# An antibody Fv against a SpoIIAA-like protein

## The starting design and how it sat

The starting design was an antibody Fv with these chains: VH: EVQLQQSGPELVKPGASVKMSCKASGYNFTDYFMHWVKQKPGQGLEWIGYIDPEDGYTKYNEKFKGKATLTSDKSSSTAYMELSSLTSEDSAVYYCARFNFEFYWGQGTLVTVSA VL: DIVMTQSPATLSVTPGDRVSLSCRASQSISNLLHWYRQKSHESPRLLIKYASILESGIPSRFSGSGSGSDFTLSINSVEPEDVGVYYCQNDLSSILTFGSGTKLEIK

Its target was a SpoIIAA-like protein from Alteromonadaceae: MNSILASYKISLGTLNALTHDIAEVIADEGIEIDLDMVHEYHQCLKQHFTSPCSVLVNKKNTYTYTFDAQLTIGTSEQIKSLAIVTYNHATEITAKNLANFPRTKSWDTQFFTDRQSAIDWLIQRQSQAD

The predicted pose of the binder on its target:
Amino acid sequence: MNSILASYKISLGTLNALTHDIAEVIADEGIEIDLDMVHEYHQCLKQHFTSPCSVLVNKKNTYTYTFDAQLTIGTSEQIKSLAIVTYNHATEITAKNLANFPRTKSWDTQFFTDRQSAIDWLIQRQSQAD
Amino acid sequence: EVQLQQSGPELVKPGASVKMSCKASGYNFTDYFMHWVKQKPGQGLEWIGYIDPEDGYTKYNEKFKGKATLTSDKSSSTAYMELSSLTSEDSAVYYCARFNFEFYWGQGTLVTVSA
Amino acid sequence: DIVMTQSPATLSVTPGDRVSLSCRASQSISNLLHWYRQKSHESPRLLIKYASILESGIPSRFSGSGSGSDFTLSINSVEPEDVGVYYCQNDLSSILTFGSGTKLEIK
Repeated sequence: MNSILASYKISLGTLNALTHDIAEVIADEGIEIDLDMVHEYHQCLKQHFTSPCSVLVNKKNTYTYTFDAQLTIGTSEQIKSLAIVTYNHATEITAKNLANFPRTKSWDTQFFTDRQSAIDWLIQRQSQAD
Repeated sequence: EVQLQQSGPELVKPGASVKMSCKASGYNFTDYFMHWVKQKPGQGLEWIGYIDPEDGYTKYNEKFKGKATLTSDKSSSTAYMELSSLTSEDSAVYYCARFNFEFYWGQGTLVTVSA
Repeated sequence: DIVMTQSPATLSVTPGDRVSLSCRASQSISNLLHWYRQKSHESPRLLIKYASILESGIPSRFSGSGSGSDFTLSINSVEPEDVGVYYCQNDLSSILTFGSGTKLEIK
């Protein structure tokens, strides 16, 4: 997966189309993600991707969430699997602790430290029948 | 296979309202937005708006706010558009469409507004 | 809103001609541009998506190029069945916009 089919600029950052059903989200450095931004992000997924889709959460930047955004982001029923890519140990620990929060569905989430490995996993997950 | 089947042509009087339908098949109706597009005779395409059949959320082109109302019915996999306060400017073919990476159009509904 | 400008408005050609249709956006839309052909009394049909990706089932004589604000649809050797109106569509903004169209005619 060496190219991006399309790139959408949204208020929380950038949403890249890797395939018709695999997205990459990259939040902007220093942003506080609020509920309106989450709704825009989920609608961008529904607007431009086939269902179900999977998402690579590329945590290359540092950002925070409002409380209600934290509870809501990633809960779209369109999303099949999440691959979370982190680039340092502290971010990995924080991301895993957040993903284990009682309202997170962890069975469709996998963590990676390598972007290409995450993409390969998502391609495999999208090809598998439920 | 994906199909969008629209209701038949409408001949209506100025000032009236008309409601047309778009029945979806071949996919899970609530998984995708349904868009609506206007085309006046011999003219180009104009986006009206979309509805999310999952929860009823709508987004409209500002030009069509107050003119068009988009609704849907999950149980029949059918999207609807109602046009109010009809004038001759509303005479057009109206398309429903699904615009994701895959693009599907209905066959169009002709609305003719005639005194 | 992003305005999509198409040129020429009408293009009269002989079968076998190579033609190019222009679409310009009022601001950069990256590659978020789609091309349709609409034959008389039919729904629009997608030809090219994301500026250059040929839709399945569309003949290879069609191709698309461009990025940013200037886009071109090319038909290598026009056939009589290619008569119709060609529209470009911007897919960047929260409001989808179409170009005014280029009518392709056979002389």

All structures and binding changes described here were predicted by a computational model, not observed in an experiment. Numbering is sequential along each chain, and binder residues are marked VH or VL.

VH covered the end of a target helix and the loop after it. VH F33 lay against target Q43, K46 and Q47, with VH Y57 also touching Q43. Target K46 formed a salt bridge with VH D52 and a hydrogen bond with the backbone of VH T30. VH D31, Y32, N100 and E102 lined target H48 through S51, while VH F101 reached target L5 and H20. VL N31, L32 and Y50 met a target strand at L5, A6 and Y8.

## The target helix and its adjoining loop

The first variant, VH D52W, ranked far lower than the starting design. The aspartate had rested against target K46 and paired with its positive charge. Tryptophan offered bulk without a countercharge, a plausible cause of the loss, although the variant could not be placed reliably on the target.

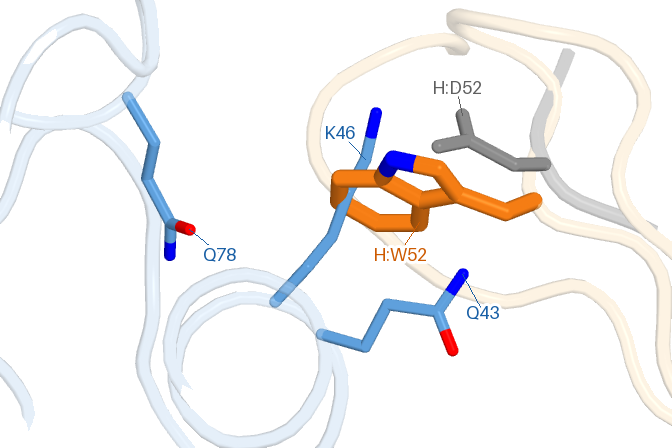
VH D52W laid onto the earlier pose near target Q43, K46 and Q78, with the old side chain gray, the new one orange and target residues blue. Each close-up shows one of several predicted models, with close polar atoms joined by dashes; the text counts only contacts that most of the models share.

With VH N100T, predicted affinity rose, and the variant became the incumbent. Asparagine had touched target H48 and hydrogen-bonded to the F49 backbone. Threonine bonded to the backbone of target Q47 instead and nestled against Q47, H48 and F49. VH H35 also gained a hydrogen bond to target Q47, while VH D31 lost its bond to target S51 and VH E102 left target T50. A compact side chain bearing both a hydroxyl and a methyl group seemed to suit the helix end.

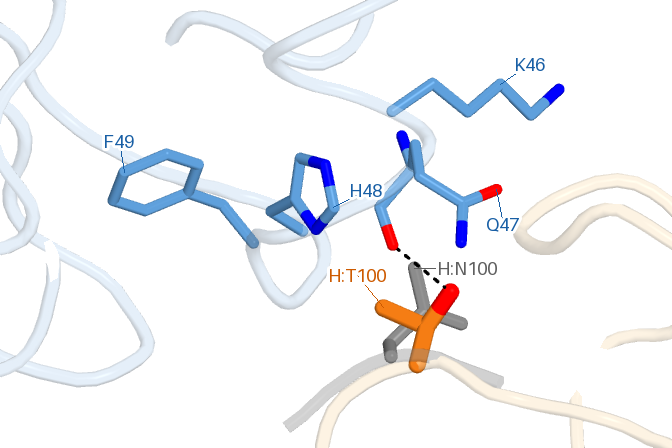
VH N100T beside target K46, Q47, H48 and F49.

VH Y32W brought a large predicted loss against the new incumbent. Tyrosine had leaned on target T50, and no dependable pose emerged with tryptophan. Aromatic character alone was apparently insufficient here.

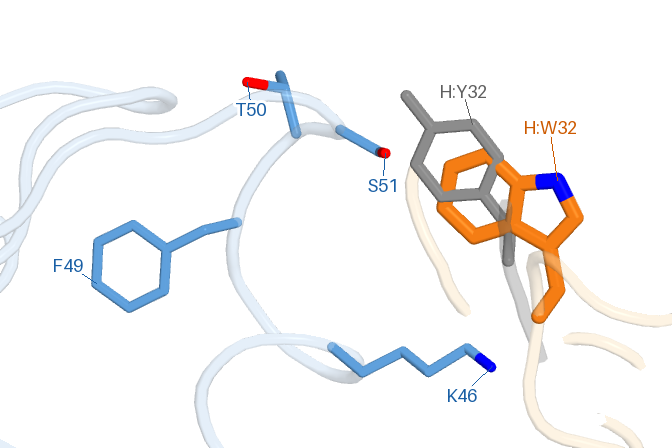
VH Y32W with target K46, F49, T50 and S51.

## The target strand

VL L32N was far inferior by the score. Leucine had covered target A6 and Y8. Asparagine kept the Y8 contact and hydrogen-bonded to the target S7 backbone, but gave up A6. Nearby, VL D91 gained packing and a backbone hydrogen bond with target H48, VL L92 reached target Y8, and VL Y50 lost its bond to that tyrosine. The added contacts may not have repaid the cost of replacing a nonpolar surface with an amide that had to shed water.

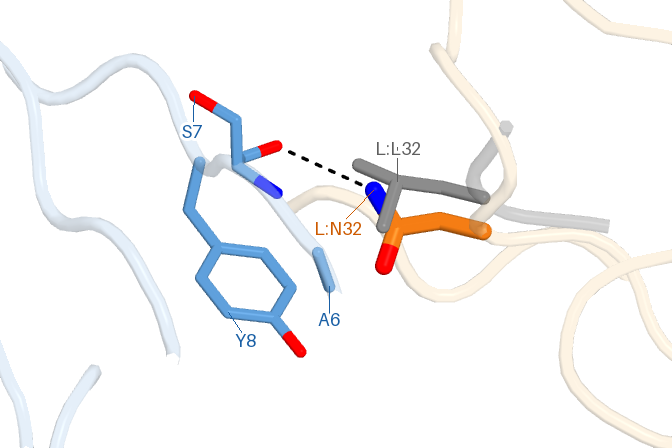
VL L32N next to target A6, S7 and Y8.

## The VH loops around target Q43 to T50

VH F33W was expected to hurt badly. In the incumbent, phenylalanine lay against target K46 and Q47. The larger indole may not have fitted beside the helix, but the variant's placement was too uncertain to show this.

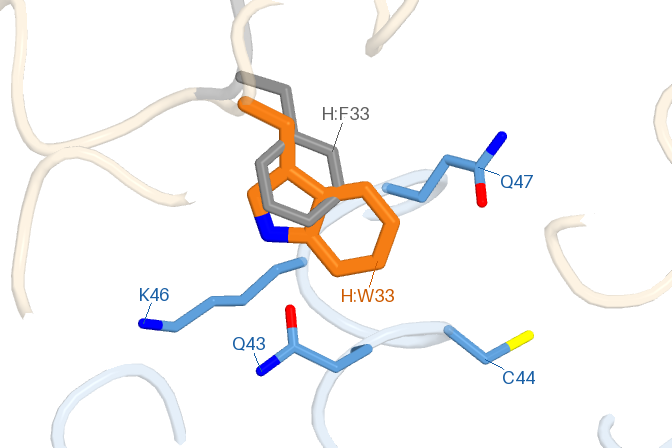
VH F33W alongside target Q43, C44, K46 and Q47.

Predicted affinity fell steeply with VH Y32D. A short, charged side chain replaced the ring that had rested on target T50. Lost packing was a reasonable explanation, though there was no reliable pose to check it against.

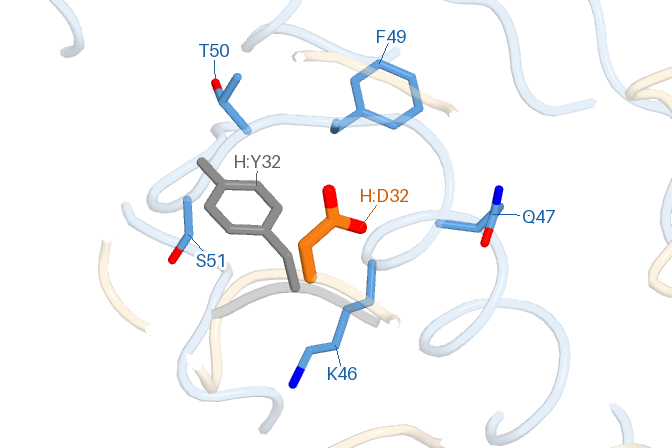
VH Y32D laid onto the earlier pose, with target K46, Q47, F49, T50 and S51.

VH F33N/T100D ranked far below the incumbent. VH N33 hydrogen-bonded to target Q43 and still touched K46, but no longer Q47. VH D100 retained only packing against target Q47, losing the backbone bond and the H48 and F49 contacts. Elsewhere, VH D52 bonded to target Q43, and VH E54 formed a salt bridge with target K46 while approaching the like charge of target E77. Polar contacts seemed a poor trade for close packing, but neither mutation could be blamed separately.

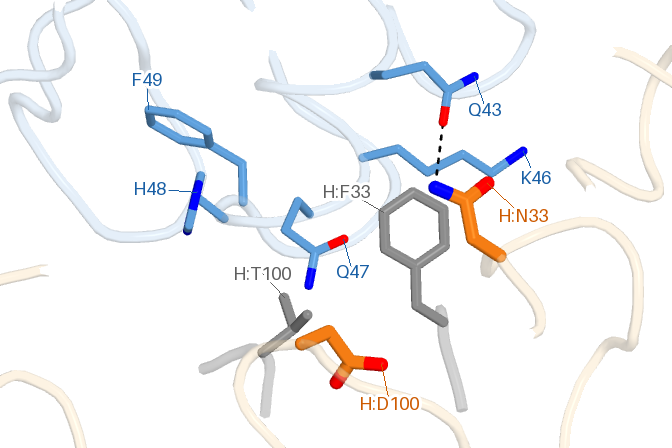
VH F33N/T100D with target Q43, K46, Q47, H48 and F49.

## CDR-L3 and CDR-H1

VL D91Q produced a large predicted loss. Aspartate had only grazed target Y8, Q47 and H48, whereas glutamine settled against H48. Meanwhile, VH H35 lost its bond to target Q47, and VL Y50 lost its contacts with target A6 and Y8. The longer side chain may have made its own contact at the expense of others.

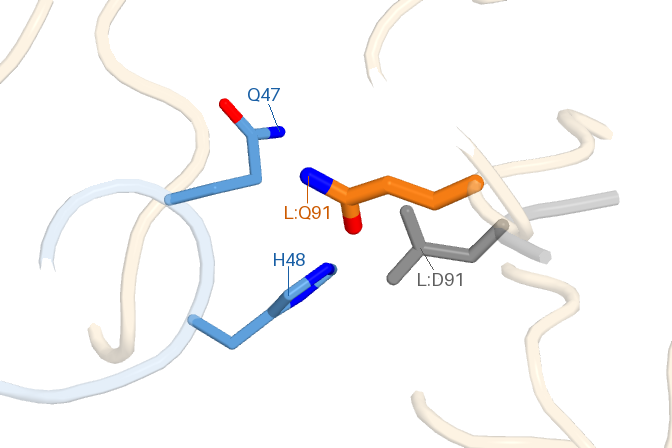
VL D91Q near target Q47 and H48.

VL L92Q ranked higher and joined VH N100T in the incumbent. Neither leucine nor glutamine made a persistent contact with the target, so the contacts did not explain the gain.

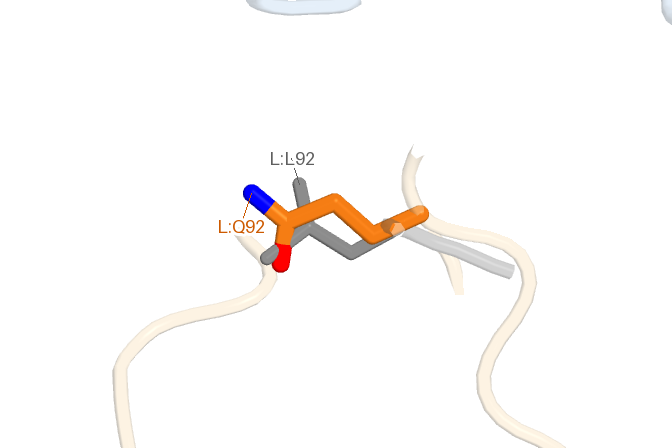
VL L92Q, with no target residue close enough to be drawn.

VH Y32T was far inferior to this incumbent by the score. Tyrosine's contact with target T50 disappeared, and threonine merely brushed target K46. It still offered a hydroxyl, but probably lacked the ring's reach and surface.

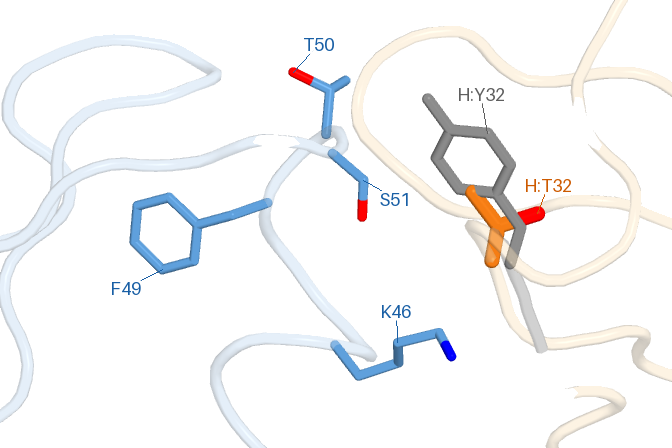
VH Y32T beside target K46, F49, T50 and S51.

For VH Y32R/VL D91L, predicted affinity fell sharply. The pair replaced both the ring on target T50 and the aspartate that skimmed target Y8, Q47 and H48, and it yielded no trustworthy pose. Earlier variants suggested that losing the tyrosine could have sufficed, but the two effects were not separated.

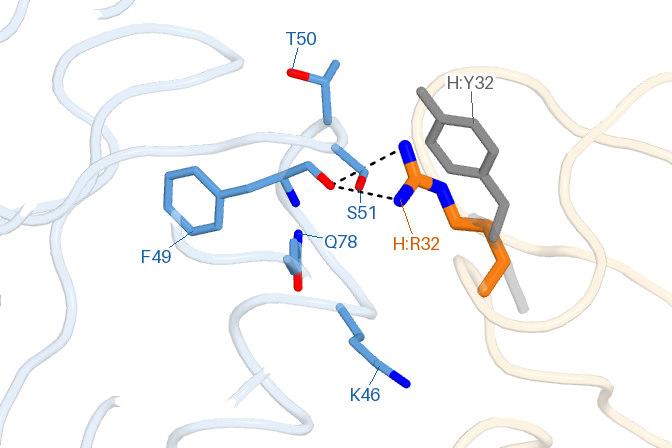
VH Y32R with target K46, F49, T50, S51 and Q78.

VL D91W ranked lower, though less drastically. Tryptophan made a firmer contact with target Q47 than aspartate had, while the bond from VL Y50 to target Y8 disappeared. As with glutamine, a larger residue touched the target more and fared worse, which suggested limited room or a role for the aspartate's charge.

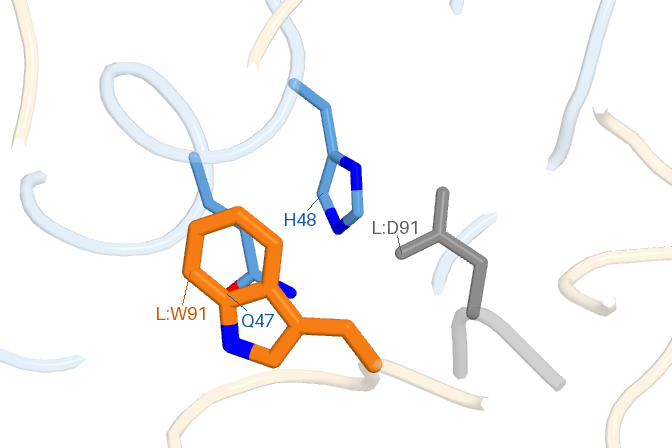
VL D91W next to target Q47 and H48.

## The surface around target L5 and the helix face

VH F101W/VL Y50L gave a predicted gain and became the incumbent. VH F101 had been touching target H20 and T50; tryptophan kept both and also reached L5. VL L50 kept the contact with target A6 and added L5, giving up tyrosine's hydrogen bond to target Y8. Better nonpolar coverage of target L5 was a plausible reason, though neither mutation was tested alone. The Y8 bond was dispensable in this setting, which cautioned against blaming earlier losses on its absence.

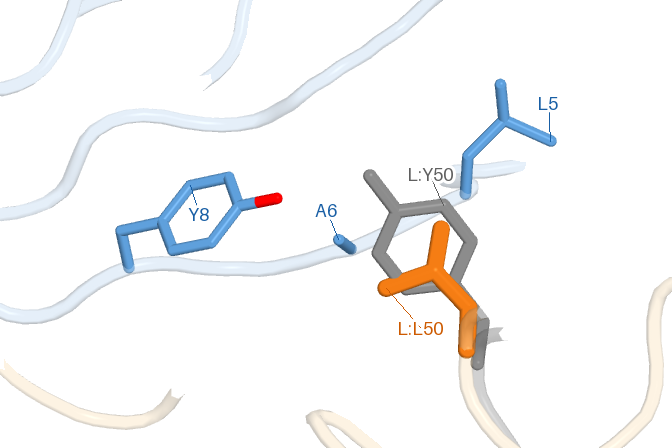
VL Y50L beside target L5, A6 and Y8.

VH F33A/W101L was expected to hurt severely. Alanine scarcely reached target K46 and Q47, where phenylalanine had covered both along with Q43. Leucine kept target H20 and T50 but lost L5. VL L50 also left target L5, VH T100 left target F49, and VH Y32 lost its bond to the target S51 backbone. New contacts from VH Y50, D52 and E54 to target Q47, Q43 and K46, respectively, did not compensate. Removing both rings probably loosened the interface, with each mutation's share unknown.

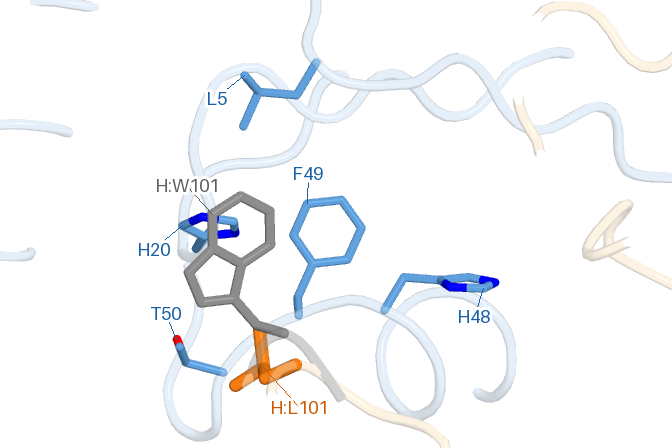
VH W101L among target L5, H20, H48, F49 and T50.

## The whole interface

The best design carried VH N100T/F101W and VL Y50L/L92Q. It ranked far higher than the start, and its interface was predicted with confidence.

Its sequence was: VH: EVQLQQSGPELVKPGASVKMSCKASGYNFTDYFMHWVKQKPGQGLEWIGYIDPEDGYTKYNEKFKGKATLTSDKSSSTAYMELSSLTSEDSAVYYCARFTWEFYWGQGTLVTVSA VL: DIVMTQSPATLSVTPGDRVSLSCRASQSISNLLHWYRQKSHESPRLLIKLASILESGIPSRFSGSGSGSDFTLSINSVEPEDVGVYYCQNDQSSILTFGSGTKLEIK

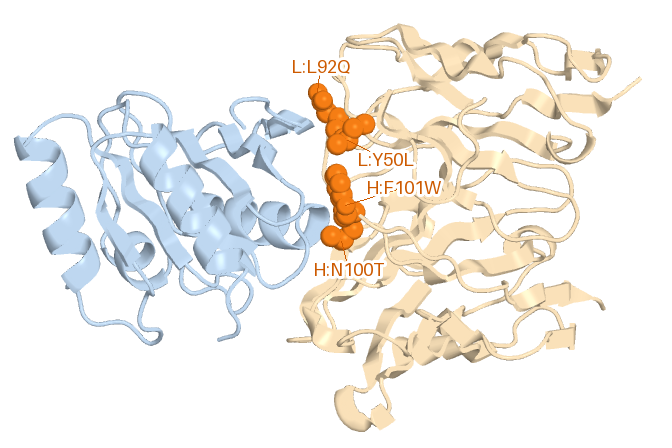
The whole final complex, with the target pale blue, the binder pale orange and side chains that differ from the start as orange spheres.

Along target Q43 to S51, the predictions favored closely fitted side chains: aspartate at VH 52 to pair with target K46, phenylalanine at VH 33 across the helix, and tyrosine at VH 32 against target T50. At VH 100 they preferred threonine, which combined packing with a bond to the target Q47 backbone.

Around target L5, A6, Y8 and H20, they favored nonpolar coverage, from leucine at VL 32 and from tryptophan at VH 101 together with leucine at VL 50. Aspartate at VL 91 and glutamine at VL 92 were also preferred, despite little or no direct contact.

The predictions argued against tryptophan at VH 32, 33 or 52, larger residues at VL 91, and trading well-packed rings or VL L32 for small or polar side chains, even when new hydrogen bonds or salt bridges came with the trade.